# Editing a minibinder against a phage-related protein

The target is a phage-related protein from Betaproteobacteria.

Target sequence, possibly one domain of the protein: MDFKYYRDPTNGDVYAYEGDGSQDAYIREGLVAMTDDEVKAHLSAPSSHTVAPTSVTMRQARLALLKLGLLAQVNAAVASLPGDEGEAARIEWQFAGSVERGSELVGALSQVLGWSSARLDELFELAVTL

Starting binder: PSEKEKLEIAKESMLEFLKIAEEMNGEKLEDGDKLRRKIKKAKSLKDLKKVLEKAMKEQGKKDPKSPNFPYYMAGVIRFNYVVKKLQ

Folding the sequences together gives this model.
């Protein structure tokens, strides 16, 4: 499944959304759609995508969020997700043994909370150490 | 759906959200019963939005560091999503 990319013109942060339109309601205001060349340059950068782990345990994920003071925000975001997608996310949040970077849960949460790819990398890098 | 039907769908969604939020929070939200009454009395989607935004602002003034405050912000987010889907 392809992603579509937006950038925040005030600071250069990049946000990725599902290309099928399923996350369009979560696209933050003030973002600018990235051109194909901008996306290619972003994906070619050697930085965060090649270093950060893509899977951590749920315990690690929750401990990382707690350490950063973000756990209450994530709990609220999970509670806020409507429909069957929201119920699935709450089931995953409560019962999954691991958290995958590419999962619908992480995608939905990052969109609701406005987390960039770089922010997600930092979260997974911290979580793997716990 | 008619505007009245949209309002009722939105009210049901917000009442469901408050139930989910209290379950995840492990305790009732401060002023949650007051908010439920105001949600039920709302006469339009615009009125319901104002009810939710006011509750968020009041909780932010009382205790912005409370672990309960994010749930009020999340309620406004959920409302906007639900209304957008009702088009």
């Amino acid at each position: 499944m392809d992603f579509k990319y937006y950038r925040d013109p005030t600071n250069g942060d990049v946000y990725a959304y599902e290309g099928d339109g399923s996350q369009d309601a979560y696209i933050r205001e003030g973002l600018v759609a990235m051109t194909d060349d901008e996306v290619k340059a972003h994906l070619s950068a050697p930085s965060s995508h090649t270093v950060a782990p893509t899977s951590v345990t749920m315990r690690q994920a929750r401990l990382a969020l707690l350490k950063l003071g973000l756990l209450a925000q994530v709990n609220a975001a999970v509670a806020s997700l409507p429909g069957d997608e929201g119920e699935a996310a709450r089931i995953e949040w409560q019962f999954a043994g691991s958290v995958e970077r590419g999962s619908e849960l992480v995608g939905a949460l990052s969109q609701v909370l406005g987390w960039s790819s770089a922010r997600l990398d930092e979260l997974f890098e911290l979580a793997v150490t716990l | 759906p008619s505007e009245k039907e949209k309002l009722e769908i939105a009210k049901e969604s917000m009442l469901e959200f408050l139930k989910i939020a209290e379950e995840m929070n492990g305790e009732k939200l401060e002023d949650g019963d007051k908010l439920r009454r105001k949600i039920k009395k709302a006469k339009s989607l615009k009125d319901l939005k104002k009810v939710l935004e006011k509750a968020m602002k009041e909780q932010g003034k009382k205790d912005p560091k409370s672990p309960n405050f994010p749930y009020y912000m999340a309620g406004v987010i959920r409302f906007n999503y639900v209304v957008k889907k009702l088009q």

Every structure and outcome here is a computer prediction, not a measurement.

## Helices 1 and 4 and their surroundings

Is Arg78→Thr, in binder helix 4, tolerated without loss of affinity?

Result: No, predicted affinity is lost. Arg78 lies against target Ser80 and Pro82, though near the like charge of target Arg90. Threonine removes that charge but may lack the reach, and the variant cannot be placed reliably. The starting design remains the incumbent, the best so far.

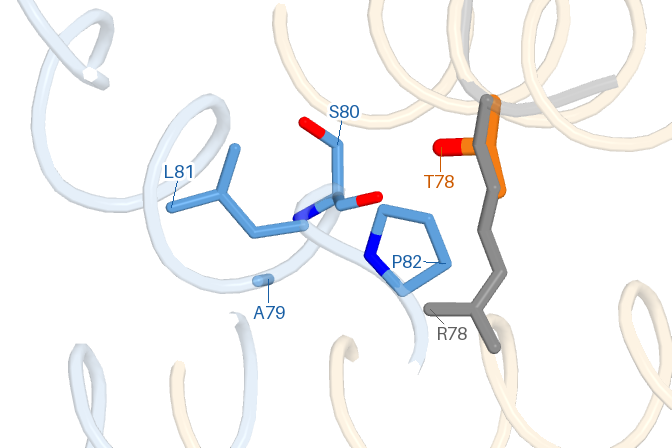
Arg78→Thr, overlaid on the earlier pose, with the old side chain gray, the new one orange and target Ala79 to Pro82 blue. In every panel, a dashed line is a polar contact in that particular model; a bond that most other predictions lack is treated as absent in the text.

Does Phe17→Leu, in binder helix 1, leave binding intact?

Result: No, it impairs predicted binding. Phe17 covers target Ala79 and Ser80, whereas leucine leaves the docking uncertain. A broad ring may suit these small residues better than a branched chain.

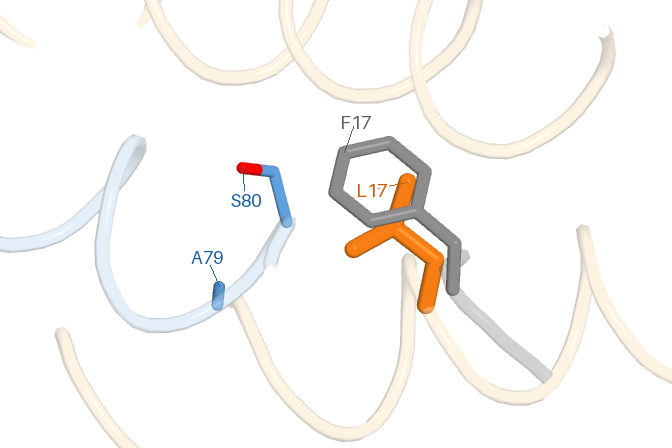
Phe17→Leu beside target Ala79 and Ser80.

How would you characterise the impact of Arg78→Glu on the bound state?

Result: The modelled bound state is destabilised. An acid might seem a good partner for target Arg90, yet no dependable arrangement replaces arginine's packing against target Ser80 and Pro82. That packing apparently matters more than the charge mismatch.

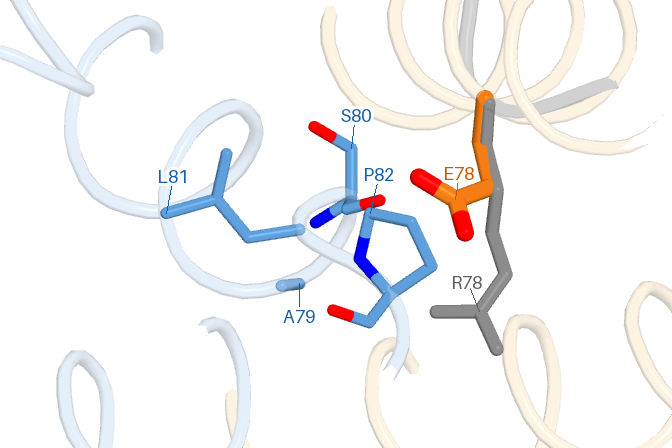
Arg78→Glu, overlaid on the earlier pose, beside target Ala79 to Pro82.

Is Tyr71→Met, in binder helix 4, tolerated without loss of affinity?

Result: No, computed affinity falls. Tyr71 spreads over target Asn75, Ala76 and Ala79, and with methionine the binder's position is in doubt. A narrow, flexible chain probably cannot replace the ring's flat face.

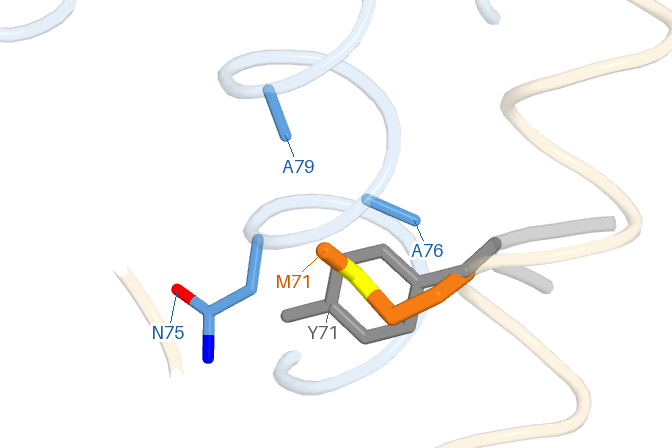
Tyr71→Met beside target Asn75, Ala76 and Ala79.

Does Arg36→Lys, in binder helix 2, leave binding intact?

Result: Yes, predicted binding is essentially untouched. Both residues are positive, and neither keeps contact with the target. With nothing gained, the incumbent stays.

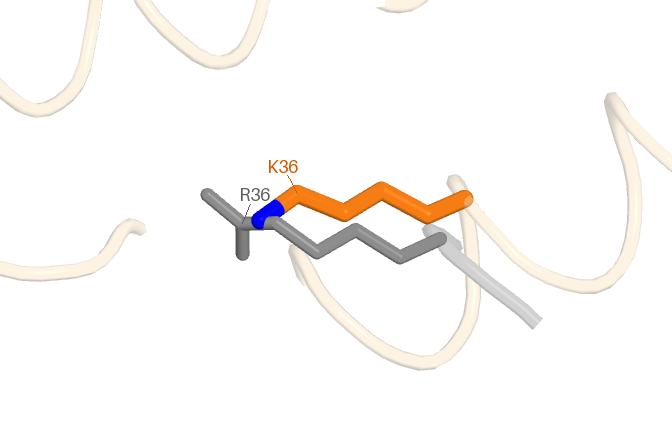
Arg36→Lys, with no target residue close enough to draw.

## Along helix 4

How would you characterise the impact of Pro70→Phe on the bound state?

Result: The modelled bound state is greatly stabilised, and Phe70 joins the incumbent. Both residues meet target Ala72 and Gln73, so new partners do not explain the gain. The larger ring may cover them more fully, or replacing proline may ease the helix backbone.

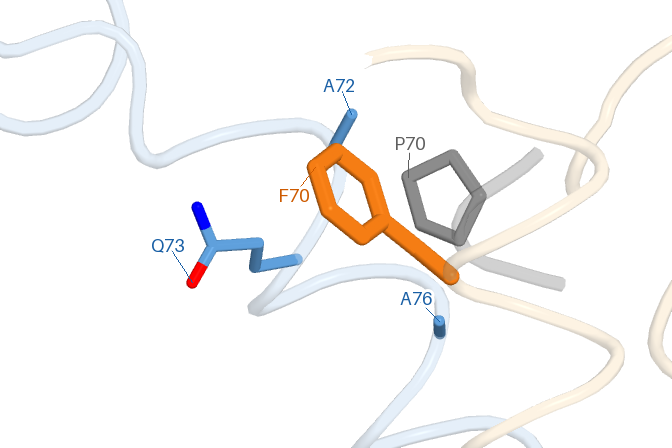
Pro70→Phe beside target Ala72, Gln73 and Ala76.

With Phe70 in the binder, is Arg78→Asn tolerated without loss of affinity?

Result: No, much predicted affinity is lost. Arginine's contacts with target Ser80 and Pro82 give way to an ill-defined complex. Like threonine and glutamate, asparagine may be too short.

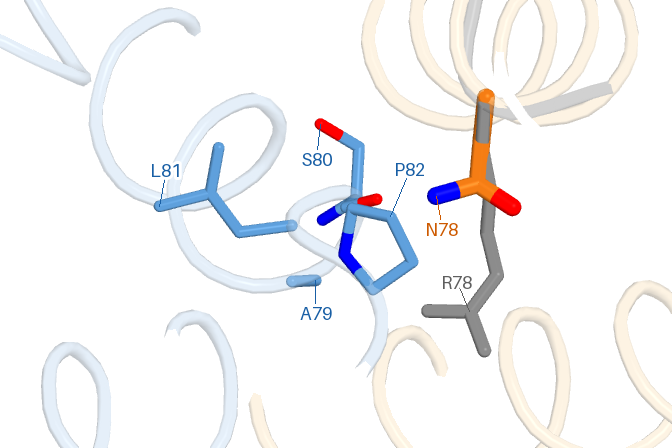
Arg78→Asn, overlaid on the earlier pose, beside target Ala79 to Pro82.

Does Met73→Gln leave binding intact?

Result: Yes, and it improves predicted binding, so Gln73 is carried forward. Neither side chain touches the target consistently, and the contacts offer no explanation. Perhaps a polar, helix-friendly residue is more comfortable here if the position meets water.

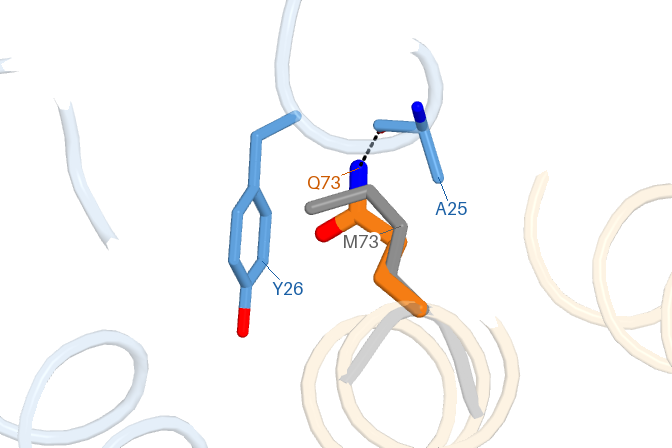
Met73→Gln near target Ala25 and Tyr26, with the old binder overlaid on the new pose.

What is the impact of Gln73→Leu on the bound state?

Result: The computed bound state is destabilised, and Gln73 stays. Leucine makes no lasting target contact either. Glutamine has now outdone two hydrophobic residues, which suggests a preference for polarity.

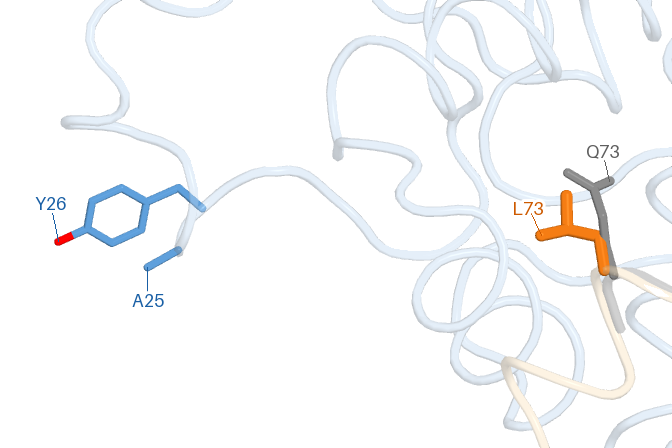
Gln73→Leu near target Ala25 and Tyr26.

Is Arg78→His tolerated without loss of affinity?

Result: No, predicted affinity drops sharply. Histidine keeps arginine's contacts with target Ser80 and Pro82 and adds a hydrogen bond to that serine's backbone. Binder Ile77 also gains contact with target Val112, and binder Glu16 is no longer near the like charge of target Glu87. These changes all look helpful, so they leave the loss unexplained.

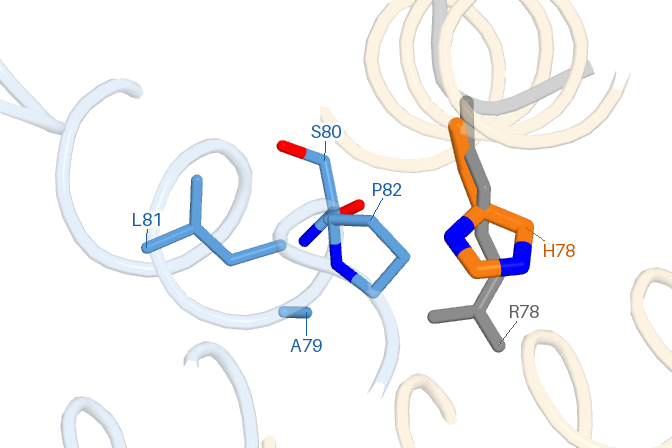
Arg78→His beside target Ala79 to Pro82.

Does Ala74→Val leave binding intact?

Result: No, it severely impairs predicted binding. Binder Ala74 sits against target Ala76, and with valine no convincing complex emerges. Two alanines let helices approach closely, and valine's branch probably wedges them apart.

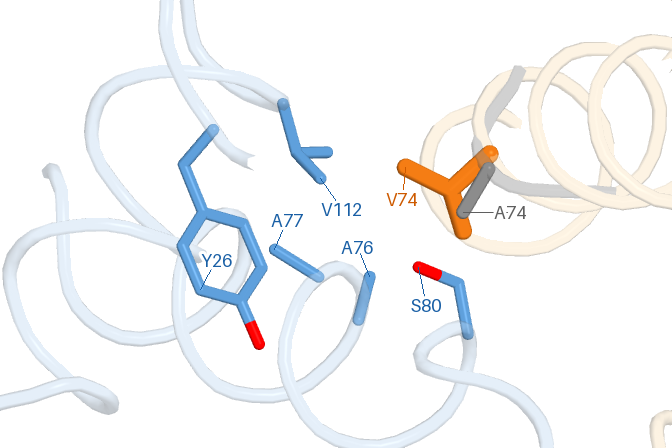
Ala74→Val near target Ala76, Ala77, Ser80 and Val112.

How would you characterise the impact of Tyr81→Met on the bound state?

Result: The modelled bound state is stabilised, and Met81 enters the incumbent. Before this step, Tyr81 touches only target Pro82. Methionine reaches target Ser80 and Val112 as well, and binder Val82 comes against target Pro82. A flexible chain seems to follow this uneven surface better than a rigid ring. The same exchange is harmful at binder position 71, so its value depends on the site.

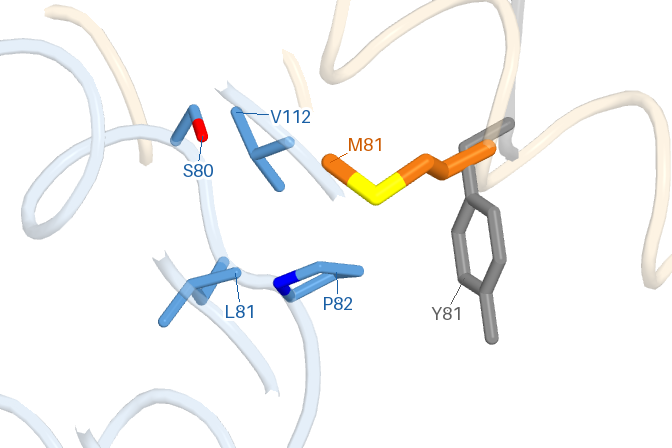
Tyr81→Met beside target Ser80, Leu81, Pro82 and Val112.

Is Val76→Ile tolerated without loss of affinity?

Result: Yes, with predicted affinity about unchanged. Neither residue engages the target steadily. Binder Met81 loses its contact with target Val112 at no evident cost, so that contact alone may count for little. The incumbent keeps Val76.

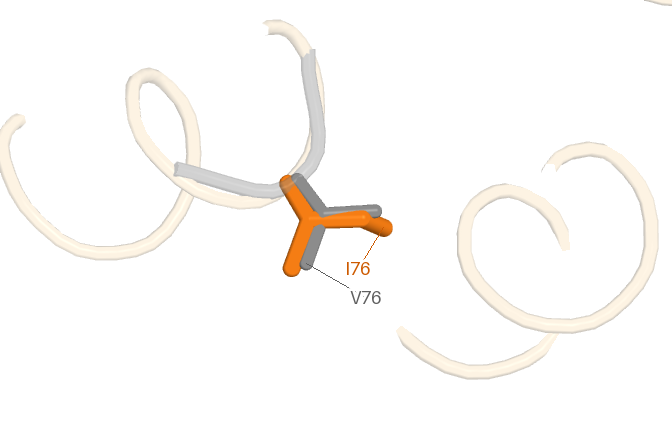
Val76→Ile, with no target residue close enough to draw.

Does Ala74→Pro leave binding intact?

Result: No, computed binding is badly impaired. The fit of alanine against target Ala76 gives way to an unreliable placement. Proline adds bulk and cannot donate a helical hydrogen bond. Together with valine, it suggests that this position needs a small residue that favors a helix.

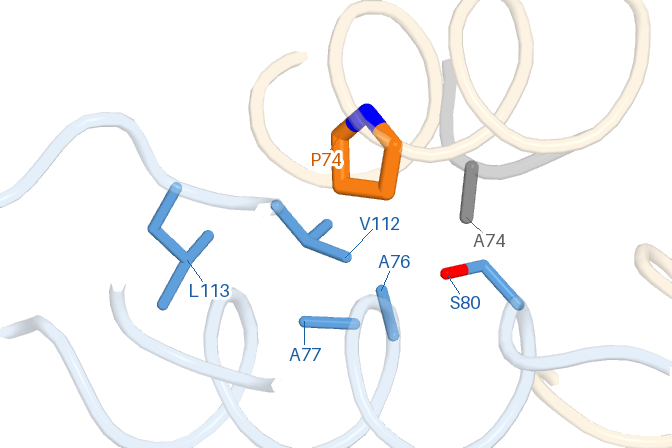
Ala74→Pro near target Ala76, Ala77, Ser80 and Val112.

## The flanks, toward target Trp93 and Val112

What is the impact of Met24→Phe, in binder helix 1, on the bound state?

Result: Its predicted stability is essentially unaltered, and Met24 stays. Phenylalanine keeps methionine's contacts with target Asn75, Val78 and Ala79 and adds target Arg90 and Trp93. Binder Arg78 gains a hydrogen bond to the backbone of target Ser80, while binder Met81 loses touch with that serine. A wider footprint need not make a better design.

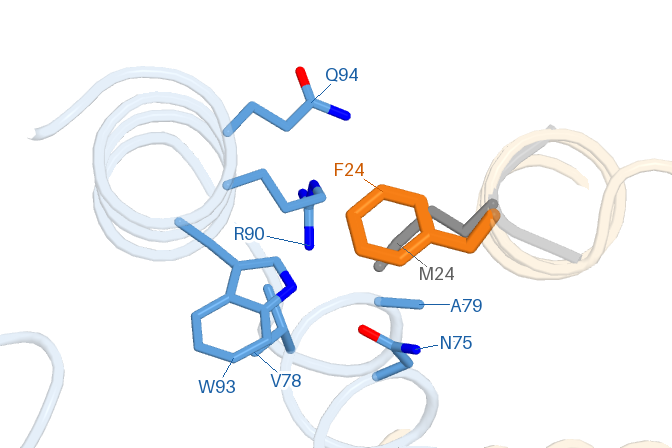
Met24→Phe beside target Asn75, Val78, Ala79, Arg90 and Trp93, with the old binder overlaid on the new pose.

Is Met81→Phe, in binder helix 4, tolerated without loss of affinity?

Result: No, the predicted loss is large. Methionine touches target Ser80, Pro82 and Val112, but phenylalanine keeps only the proline, and binder Val82 loses its own contact there. This echoes tyrosine and suggests that shape and flexibility matter more here than hydrophobicity alone.

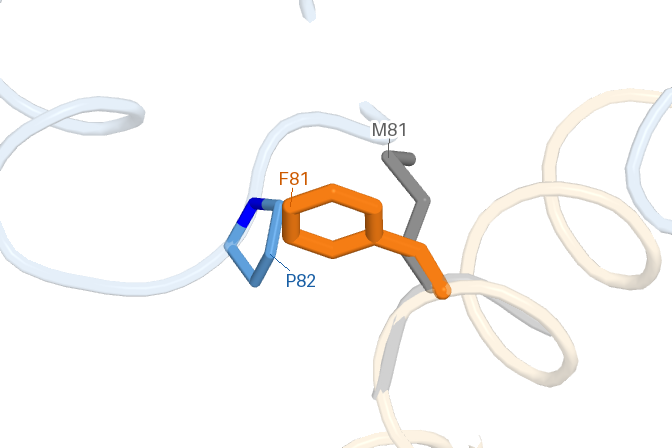
Met81→Phe beside target Pro82, with the old binder overlaid on the new pose.

Does Ile77→Val, in the same helix, leave binding intact?

Result: Yes, predicted binding is about the same. Isoleucine rests against target Val112, while valine, one carbon smaller, only grazes it. The contact appears to contribute little, and the incumbent keeps Ile77.

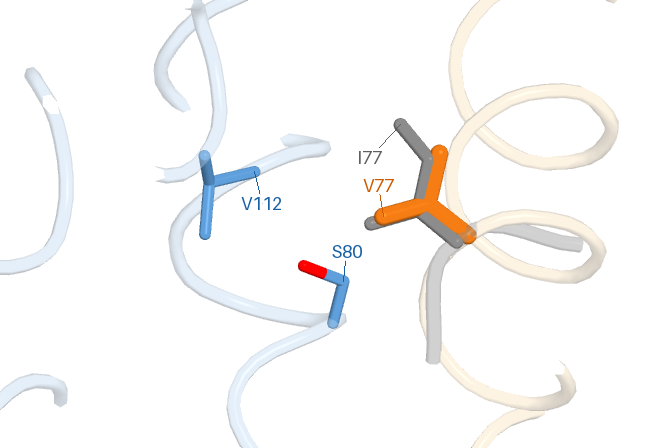
Ile77→Val near target Ser80 and Val112.

## The whole interface

The best design overall carries Pro70→Phe, Met73→Gln and Tyr81→Met. It is predicted to bind far better than the starting design, and its interface is modelled with confidence.

Final binder: PSEKEKLEIAKESMLEFLKIAEEMNGEKLEDGDKLRRKIKKAKSLKDLKKVLEKAMKEQGKKDPKSPNFFYYQAGVIRFNMVVKKLQ

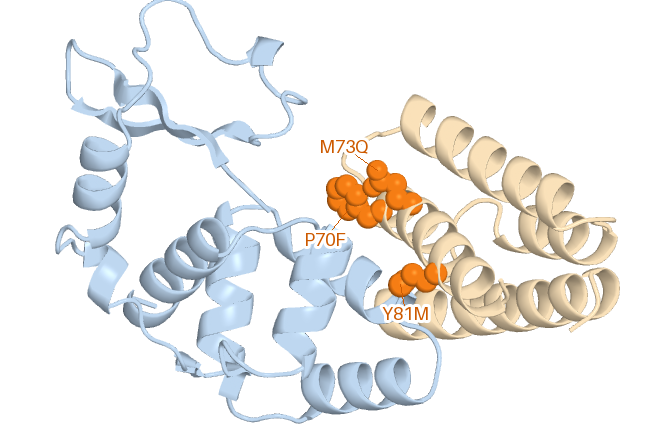
The final complex, with the target pale blue, the binder pale orange and the side chains that differ from the start as orange spheres.

What, then, does this target want? The predictions favor mostly nonpolar packing by binder helices 1 and 4 along target Ala72 to Pro82. They favor aromatic rings at binder positions 17, 70 and 71, a small alanine at 74 and a flexible methionine at 81. At binder position 78 they prefer the long arginine to every replacement tried, despite nearby target Arg90. In the final model it lies against target Ser80 and Pro82 and forms a hydrogen bond to the backbone of target Leu81. Outside the direct contacts, they favor polar glutamine at binder position 73.

In the binder, the predictions argue against trading the rings at 17 and 71 for aliphatic chains, crowding 74, shortening 78, making 73 hydrophobic or placing an aromatic ring at 81. They leave room for conservative edits at 36, 76 and 77, and for phenylalanine at 24.